# Side-chain changes at an antibody interface with barstar

The starting design was an antibody Fv set against a largely helical face of barstar, the barnase inhibitor, from Sphingomonas.

Target sequence: MPVTAITLDAADWQDFRDIYAALLTALGAPDWHGPNLDAVYDALVAGHYRVALPFVVTVRGAEKVSAAIQTYLARLVTVFDDARAQYGVDARLVIA

Starting design: VH: EVQLVESGGGLVQPGGSLRLSCAASGFTLDFHTMHWVRQAPGKGLEWVASIATDNGETYYADSVKGRFTISADTSKNTAYLQMNSLRAEDTAVYYCARPLSPRSGYWGQGTLVTVSS VL: DIQMTQSPSSLSASVGDRVTITCRASQRVYSNSVVAWYQQKPGKAPKLLIYSTYLLASGVPSRFSGSRSGTDFTLTISSLQPEDFATYYCQQKYDHSISTFGQGTKVEIK

The predicted pose of the binder on its target:
């Protein structure tokens, strides 16, 4: 199956809300989507993103952001991994 | 086998304080949004507060803003509701919940708070 | 604040009846807004029936369904069963992890 590939540039991200501004636009998230990990988990499992499965989001330039943002991105990776493990949602987020 | 167990309810006088606890098991509180929802005797459900445990953002109903504080301790897998300046209208059963979890919303059994002279 | 107004506040029905409960949001809700529906029996915690406006929760019978028209959200029980006599609540999650509940609809045996 073809995998939809999405690339995000992290270089200008200053806080976690910048992550969501980029990610939610790229995934075609609904306008009521909250800026938190639980909302991502819910949307992955419930199928609320307009981007069709399977997809991979690649975050580039993460070495340029603060340690706090890097830690938050690592937690976001685990949310995608958990949704795939628990519910078979074939979506990935990876840090390049 | 997700479980949420509330504790800390009881009888308290107006103006008093109580701290409610919600012990989670079967999942980790490291990113899930947790909610407190209350139900006064014979009344409907009222959302009280929520916390996004991944970033620490908190949200409160207008009726409790400034008096209640929601928090979470991920090392203890427990959420809390600190209730100060309690009023008679705060009398309710308090539930902790993940009410919007996909497929299976999770609620505790509730803990009763009675605010009475 | 978004308010959810449920109607009716109570109804009497017989086993086998089609039952419809409506929640109306106080403000226009954008496309793909989510409402959850809960069933609650006396002395018990609420039980999730419908999430994301349309989707059945695990173990919920197919006689329950959810729908939406504009700011009106509807729970339908296509053929009421004895175990369905309970109070039903809608809940809307809005974009700040804020939730509001409807005031509830009590479904009583006729």
């Amino acid at each position: 199956m073809p995998v939809t590939a999405i690339t995000l540039d992290a270089a200008d991200w200053q806080d976690f809300r910048d992550i969501y501004a980029a990610l939610l636009t790229a995934l075609g998230a609904p306008d009521w989507h909250g800026p938190n990990l639980d909302a991502v988990y819910d949307a992955l499992v419930a199928g609320h993103y307009r981007v069709a499965l399977p997809f991979v989001v690649t975050v580039r330039g993460a070495e340029k952001v603060s340690a706090a943002i890097q830690t938050y991105l690592a937690r976001l990776v685990t949310v995608f991994d958990d949704a795939r493990a628990q519910y078979g949602v074939d979506a990935r987020l990876v840090i390049a | 086998e997700v479980q949420l167990v509330e504790s800390g309810g009881g009888l308290v006088q107006p103006g008093g304080s109580l701290r409610l606890s919600c012990a989670a098991s079967g999942f980790t509180l490291d990113f899930h949004t947790m909610h407190w929802v209350r139900q006064a005797p014979g009344k409907g459900l009222e959302w009280v507060a929520s916390i996004a445990t991944d970033n620490g953002e908190t949200y409160y109903a207008d009726s409790v803003k400034g008096r209640f504080t929601i928090s979470a301790d991920t090392s203890k897998n427990t959420a809390y509701l600190q209730m100060n300046s309690l009023r008679a209208e705060d009398t309710a059963v308090y539930y902790c919940a993940r009410p919007l979890s996909p497929r299976s919303g999770y609620w505790g059994q509730g803990t009763l708070v009675t605010v009475s002279s | 604040d978004i308010q959810m107004t449920q109607s009716p506040s109570s109804l009497s029905a017989s086993v086998g009846d089609r039952v419809t409960i409506t929640c109306r949001a106080s403000q226009r809700v954008y496309s793909n807004s989510v409402v959850a529906w809960y069933q609650q029996k006396p002395g018990k915690a609420p039980k999730l029936l419908i999430y994301s406006t349309y989707l059945l929760a695990s173990g919920v019978p197919s006689r329950f369904s959810g729908s939406r028209s504009g700011t009106d959200f509807t729970l339908t029980i296509s053929s009421l069963q004895p175990e369905d006599f309970a109070t039903y609540y809608c809940q809307q999650k809005y974009d700040h992890s804020i939730s509001t509940f409807g005031q509830g609809t009590k479904v009583e045996i006729k």

Numbering is sequential along each chain, and residues not marked heavy or light belong to the target. Heavy F31, H32, T33 and D54 gathered around target N36, L37, D38 and Y41, while the first light-chain loop lay against target P30 to W32. All structures and binding outcomes were computed, not measured. Each round began from the best design so far, called the template.

## Heavy T33->A

With heavy T33->A, the antibody was predicted to bind about as strongly. Alanine kept both the backbone hydrogen bond to D38 and the packing against it, suggesting that threonine's hydroxyl and methyl groups added little. The template kept threonine.

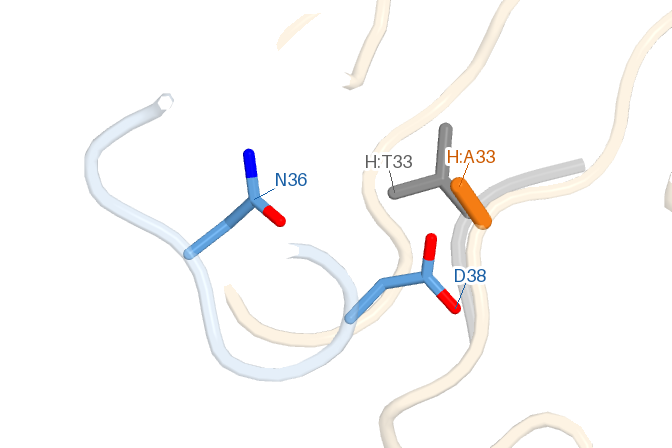
Heavy T33->A beside target N36 and D38, with the old side chain gray, the new one orange and target residues blue. These views use one predicted model apiece and draw its polar contacts as dashes; a bond that most other predictions lack is treated as absent in the text.

## Heavy T53->F, D54->Y, N55->I and light S52->Y

When heavy T53->F, D54->Y and N55->I were combined with light S52->Y, modelled binding suffered. Heavy D54 had hydrogen-bonded to Y72 and the L37 backbone, heavy N55 to the P35 backbone, and light S52 to H48. Bulkier, greasier residues may have disrupted this network, but the variant could not be placed reliably and was dropped.

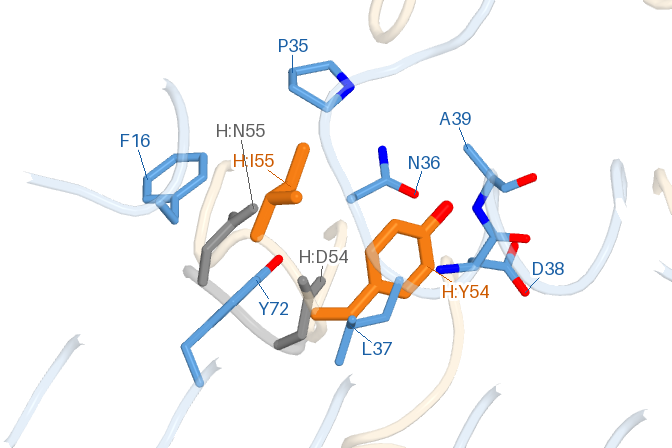
Heavy D54->Y and N55->I, overlaid on the template's pose near target P35, L37 and Y72.

## Heavy F31->S, T33->A, E57->Y and light S33->I

Given heavy F31->S, T33->A and E57->Y with light S33->I, the model expected diminished binding. The changes removed the heavy F31 ring that had rested on L37, Y41 and V79, and the heavy E57 charge that had paired with R17. Either loss could have mattered, but the new pose was uncertain. The template stood.

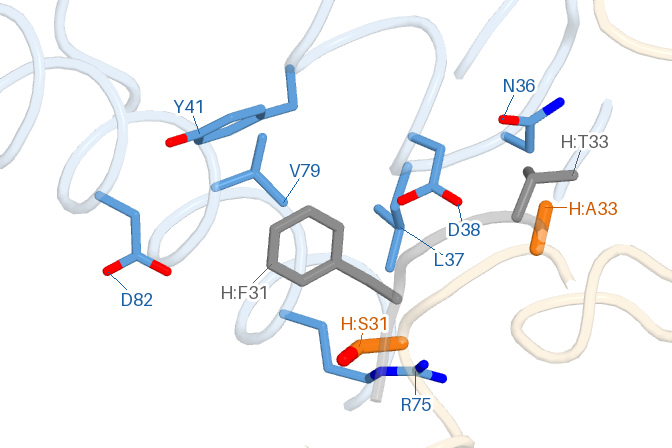
Heavy F31->S and T33->A near target L37, D38, Y41 and V79.

## Heavy T33->N

Our calculations indicated that heavy T33->N strongly favored complex formation. Asparagine still lay against D38 but hydrogen-bonded to N36, whereas threonine had bonded through its backbone to D38. Since alanine had been neutral, the gain plausibly came from an uncharged amide able to reach N36. This variant became the template.

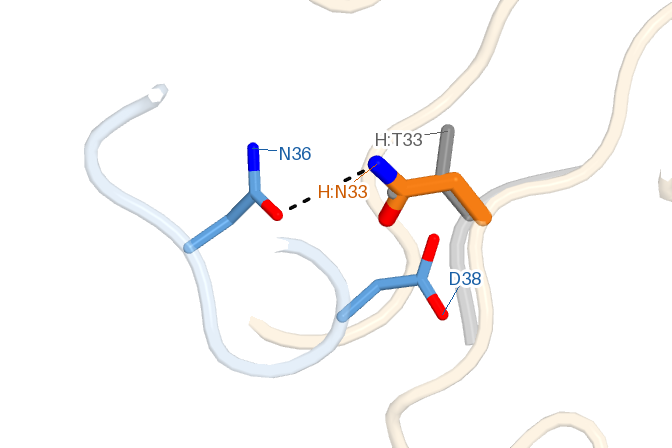
Heavy T33->N beside target N36 and D38.

## Light H96->N

For the light H96->N variant, the interface was predicted to bind worse. Histidine had lacked a stable partner, whereas asparagine hydrogen-bonded to D38 and touched A39. Elsewhere, light D95 met G34 and heavy A52 lost its packing against N36. These mostly added contacts did not explain the decline, and the change was set aside.

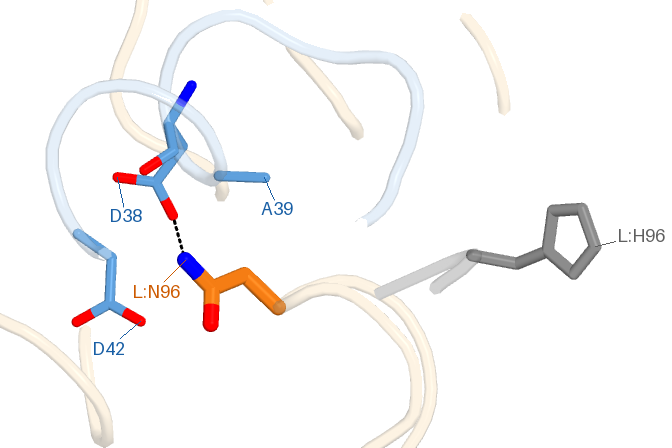
Light H96->N near target D38, A39 and D42, with the old binder overlaid on the new pose.

## Heavy F31->H

With heavy F31->H, the antibody was expected to bind less strongly. Histidine stayed against L37 and V79 and added a hydrogen bond to D82, but lost Y41. The new polar bond apparently did not repay the lost aromatic packing in this setting, so phenylalanine stayed.

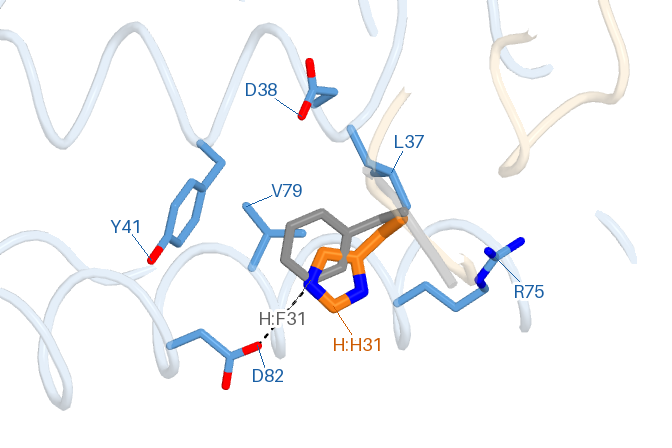
Heavy F31->H among target L37, Y41, V79 and D82.

## Light S33->Y

As for light S33->Y, computed binding was essentially unaffected. Serine had only grazed W32, while tyrosine settled against it. Extra contact with this tryptophan, already attended by several light-chain residues, seemed to add little, and the change was not kept.

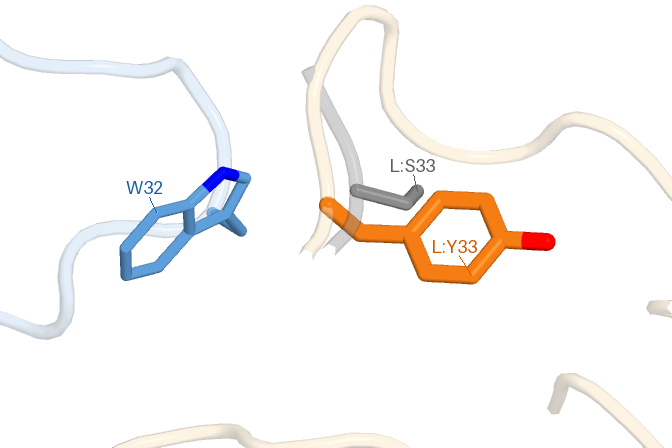
Light S33->Y beside target W32.

## Heavy N55->Q

Given heavy N55->Q, the model expected weaker binding. Glutamine preserved the F16 contact and the hydrogen bond to the P35 backbone, and also reached and bonded to Y72. The contacts offered no clear cause, although a longer, more flexible side chain can cost more to order. Asparagine was retained.

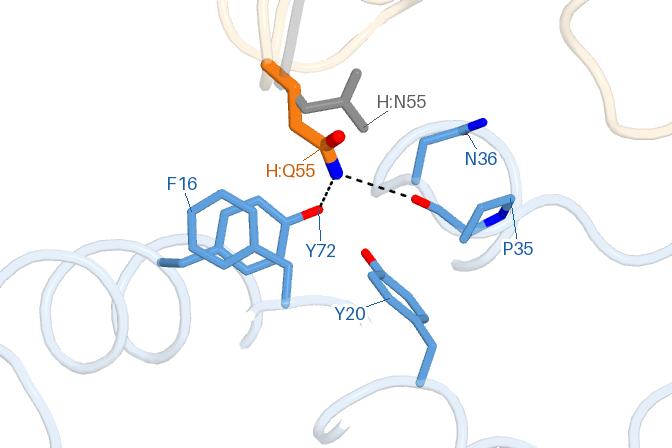
Heavy N55->Q near target F16, P35 and Y72.

## Heavy F31->N and light Y30->S, K93->Y, D95->S

Our calculations indicated that heavy F31->N with light Y30->S, K93->Y and D95->S disfavored complex formation. Heavy N31 gave up Y41 and V79 while bonding to R75. Both new light-chain serines made hydrogen bonds but lost packing against W32, and light Y93 kept neither lysine's W32 contact nor its salt bridge to D42. No single loss could be blamed, and the set was discarded.

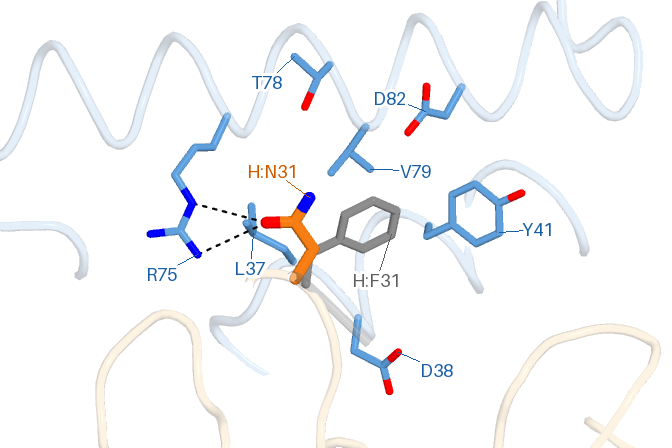
Heavy F31->N among target L37, Y41, R75 and V79.

## Heavy N33->E

For the heavy N33->E variant, the modelled interface bound far worse. Glutamate still hydrogen-bonded to N36 but brought a negative charge close to D38. Heavy H32 lost its bond to D38, and heavy F31 left Y41 and V79, suggesting that repulsion had unsettled the loop. The template kept asparagine.

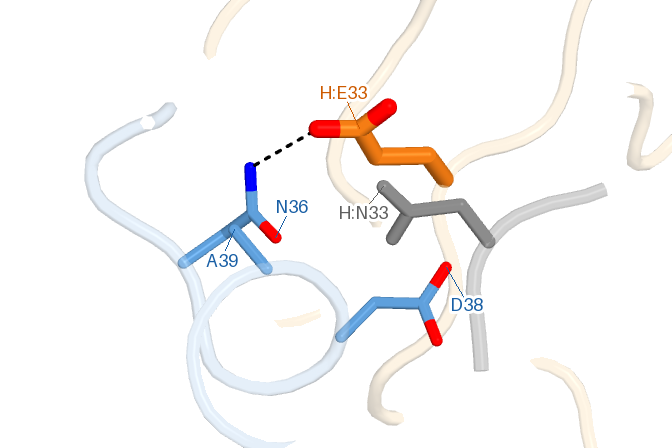
Heavy N33->E beside target N36, D38 and A39.

## Light Y51->M

With light Y51->M, the antibody was predicted to bind about as well as before. The framework tyrosine had made no lasting contact, and methionine merely brushed D42 and A46, consistent with a peripheral position. Heavy P102 gained contact with Y41 to no evident benefit. The template was unchanged.

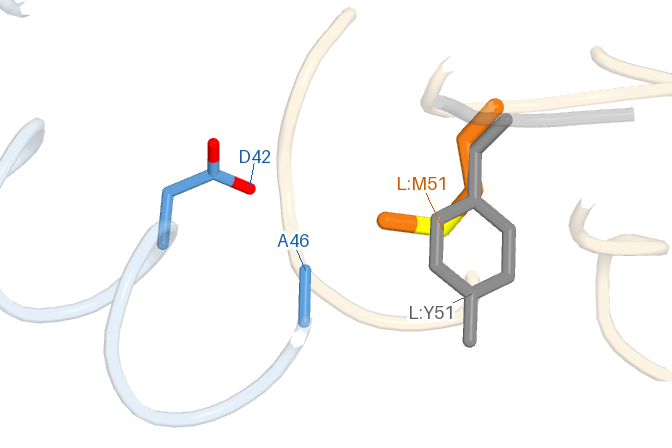
Light Y51->M near target D42 and A46.

## Heavy N33->Y, D54->V and light V34->Y, D95->E

When heavy N33->Y and D54->V joined light V34->Y and D95->E, predicted binding suffered greatly. The heavy changes replaced compact polar groups bonded to N36, L37 and Y72, while the light changes enlarged residues lying against W32. Crowding and lost hydrogen bonds were plausible causes, but no dependable pose emerged. None was carried forward.

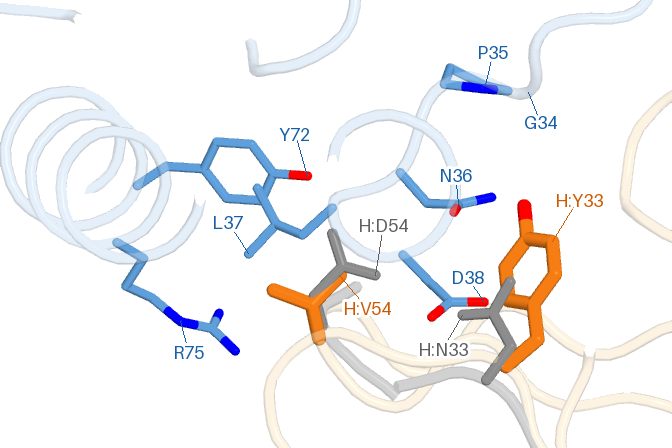
Heavy D54->V and N33->Y, overlaid on the template's pose near target N36, L37, D38 and Y72.

## Heavy F31->N, H32->K and light Y30->S, H96->N

Given heavy F31->N and H32->K with light Y30->S and H96->N, the model expected improved binding. Heavy N31 kept the L37 contact and the backbone bond to D38, trading Y41 and V79 for a hydrogen bond to R75. Heavy K32 lost histidine's hold on D38 and Y41, light S30 lost tyrosine's packing on D31 and W32, and light N96 skimmed W32 and G34. Elsewhere, heavy R98 gained a salt bridge to D38, and heavy D30 lost its backbone bond to R75.

The new charge pair may have outweighed the lost packing. However, heavy H32->K was never tried alone, and the other changes had appeared in losing variants, so credit belonged to the combination. All four entered the template.

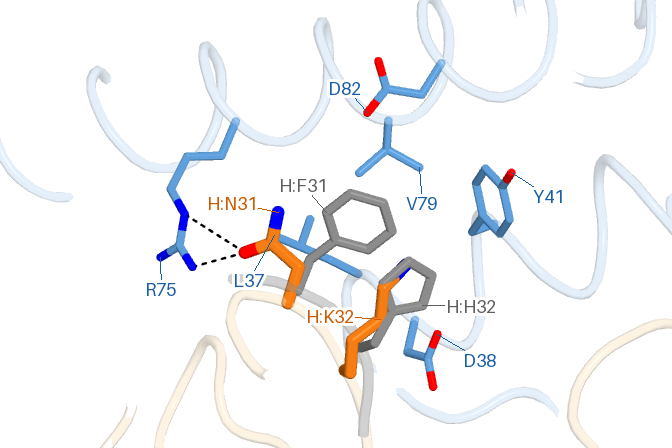
Heavy F31->N and H32->K near target L37, D38, Y41 and R75.

## Heavy E57->L

Our calculations indicated that heavy E57->L favored complex formation. Glutamate had formed a salt bridge with R17, whereas leucine rested against F16. Covering an aromatic ring was probably worth more here than a charge pair competing with water. Leucine was carried forward.

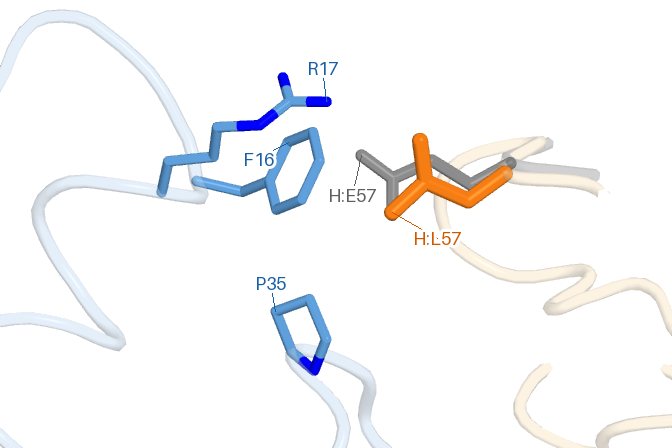
Heavy E57->L near target F16, R17 and P35.

## Heavy D30->H, N33->Y and light Y51->V, S52->L

For the variant combining heavy D30->H and N33->Y with light Y51->V and S52->L, predicted binding was far worse. In the template, heavy D30 had paired with R75, heavy N33 had bonded to N36 and D38, and light S52 had bonded to H48. The variant's placement was unresolved. Both sets containing heavy N33->Y fared very poorly, hinting that the ring was too large, though neither isolated it. The template stood.

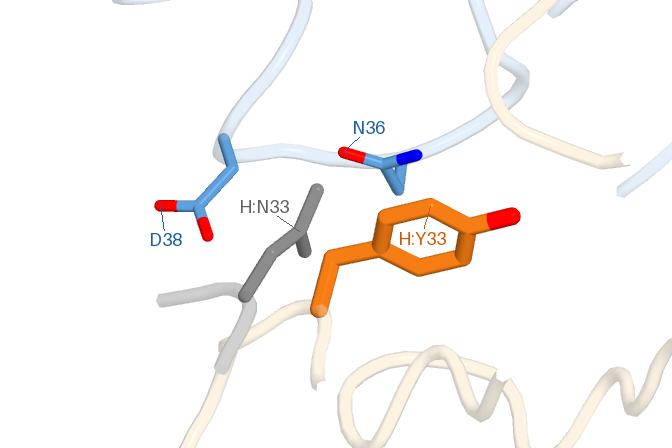
Heavy N33->Y beside target N36 and D38.

## Light K93->F

With light K93->F, the antibody was expected to bind less strongly. Lysine had lain along W32 and formed a salt bridge with D42, whereas phenylalanine lacked the charge and scarcely reached W32. New contacts from heavy L57 and light D95 evidently did not compensate. As the earlier set containing light K93->Y had hinted, this site seemed to prefer a flexible cation to a ring. Lysine stayed.

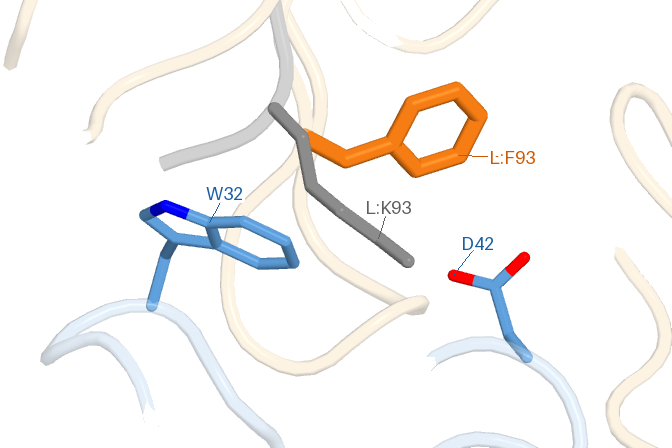
Light K93->F near target W32 and D42.

## The final design and what barstar favored

The best design carried heavy F31->N, H32->K, T33->N and E57->L with light Y30->S and H96->N. It was predicted to bind far better than the start, through a confidently modelled interface.

Final design: VH: EVQLVESGGGLVQPGGSLRLSCAASGFTLDNKNMHWVRQAPGKGLEWVASIATDNGLTYYADSVKGRFTISADTSKNTAYLQMNSLRAEDTAVYYCARPLSPRSGYWGQGTLVTVSS VL: DIQMTQSPSSLSASVGDRVTITCRASQRVSSNSVVAWYQQKPGKAPKLLIYSTYLLASGVPSRFSGSRSGTDFTLTISSLQPEDFATYYCQQKYDNSISTFGQGTKVEIK

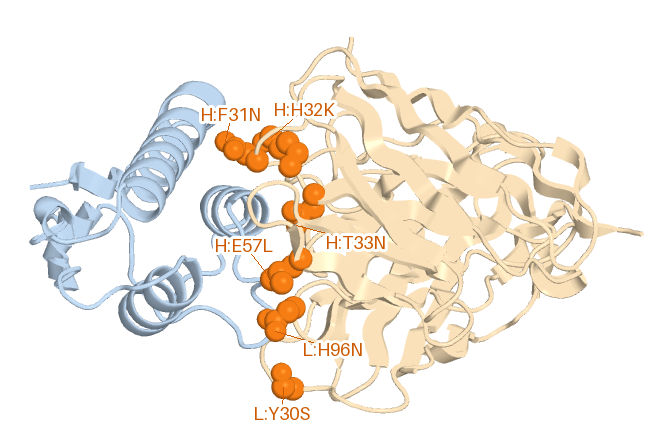
The final complex, with the target pale blue, the binder pale orange and side chains that differ from the start as orange spheres.

The predictions favored compact polar residues around target P35 to D38, above all asparagine at heavy 33, with asparagine preferred to glutamine at heavy 55. Heavy D54 extended this network, though it was never changed alone. Opposite charges met at heavy R98 and target D38, light K93 and target D42, and heavy D30 and target R75. Nonpolar packing came from heavy L57 against target F16 and light V34 against target W32.

The predictions argued against an acid at heavy 33, an aromatic ring at light 93 and, less certainly, bulky replacements at heavy 33 and 54. Added contacts alone did not ensure better predicted binding, and giving up the heavy F31 ring was favored only alongside heavy K32 and light S30 and N96.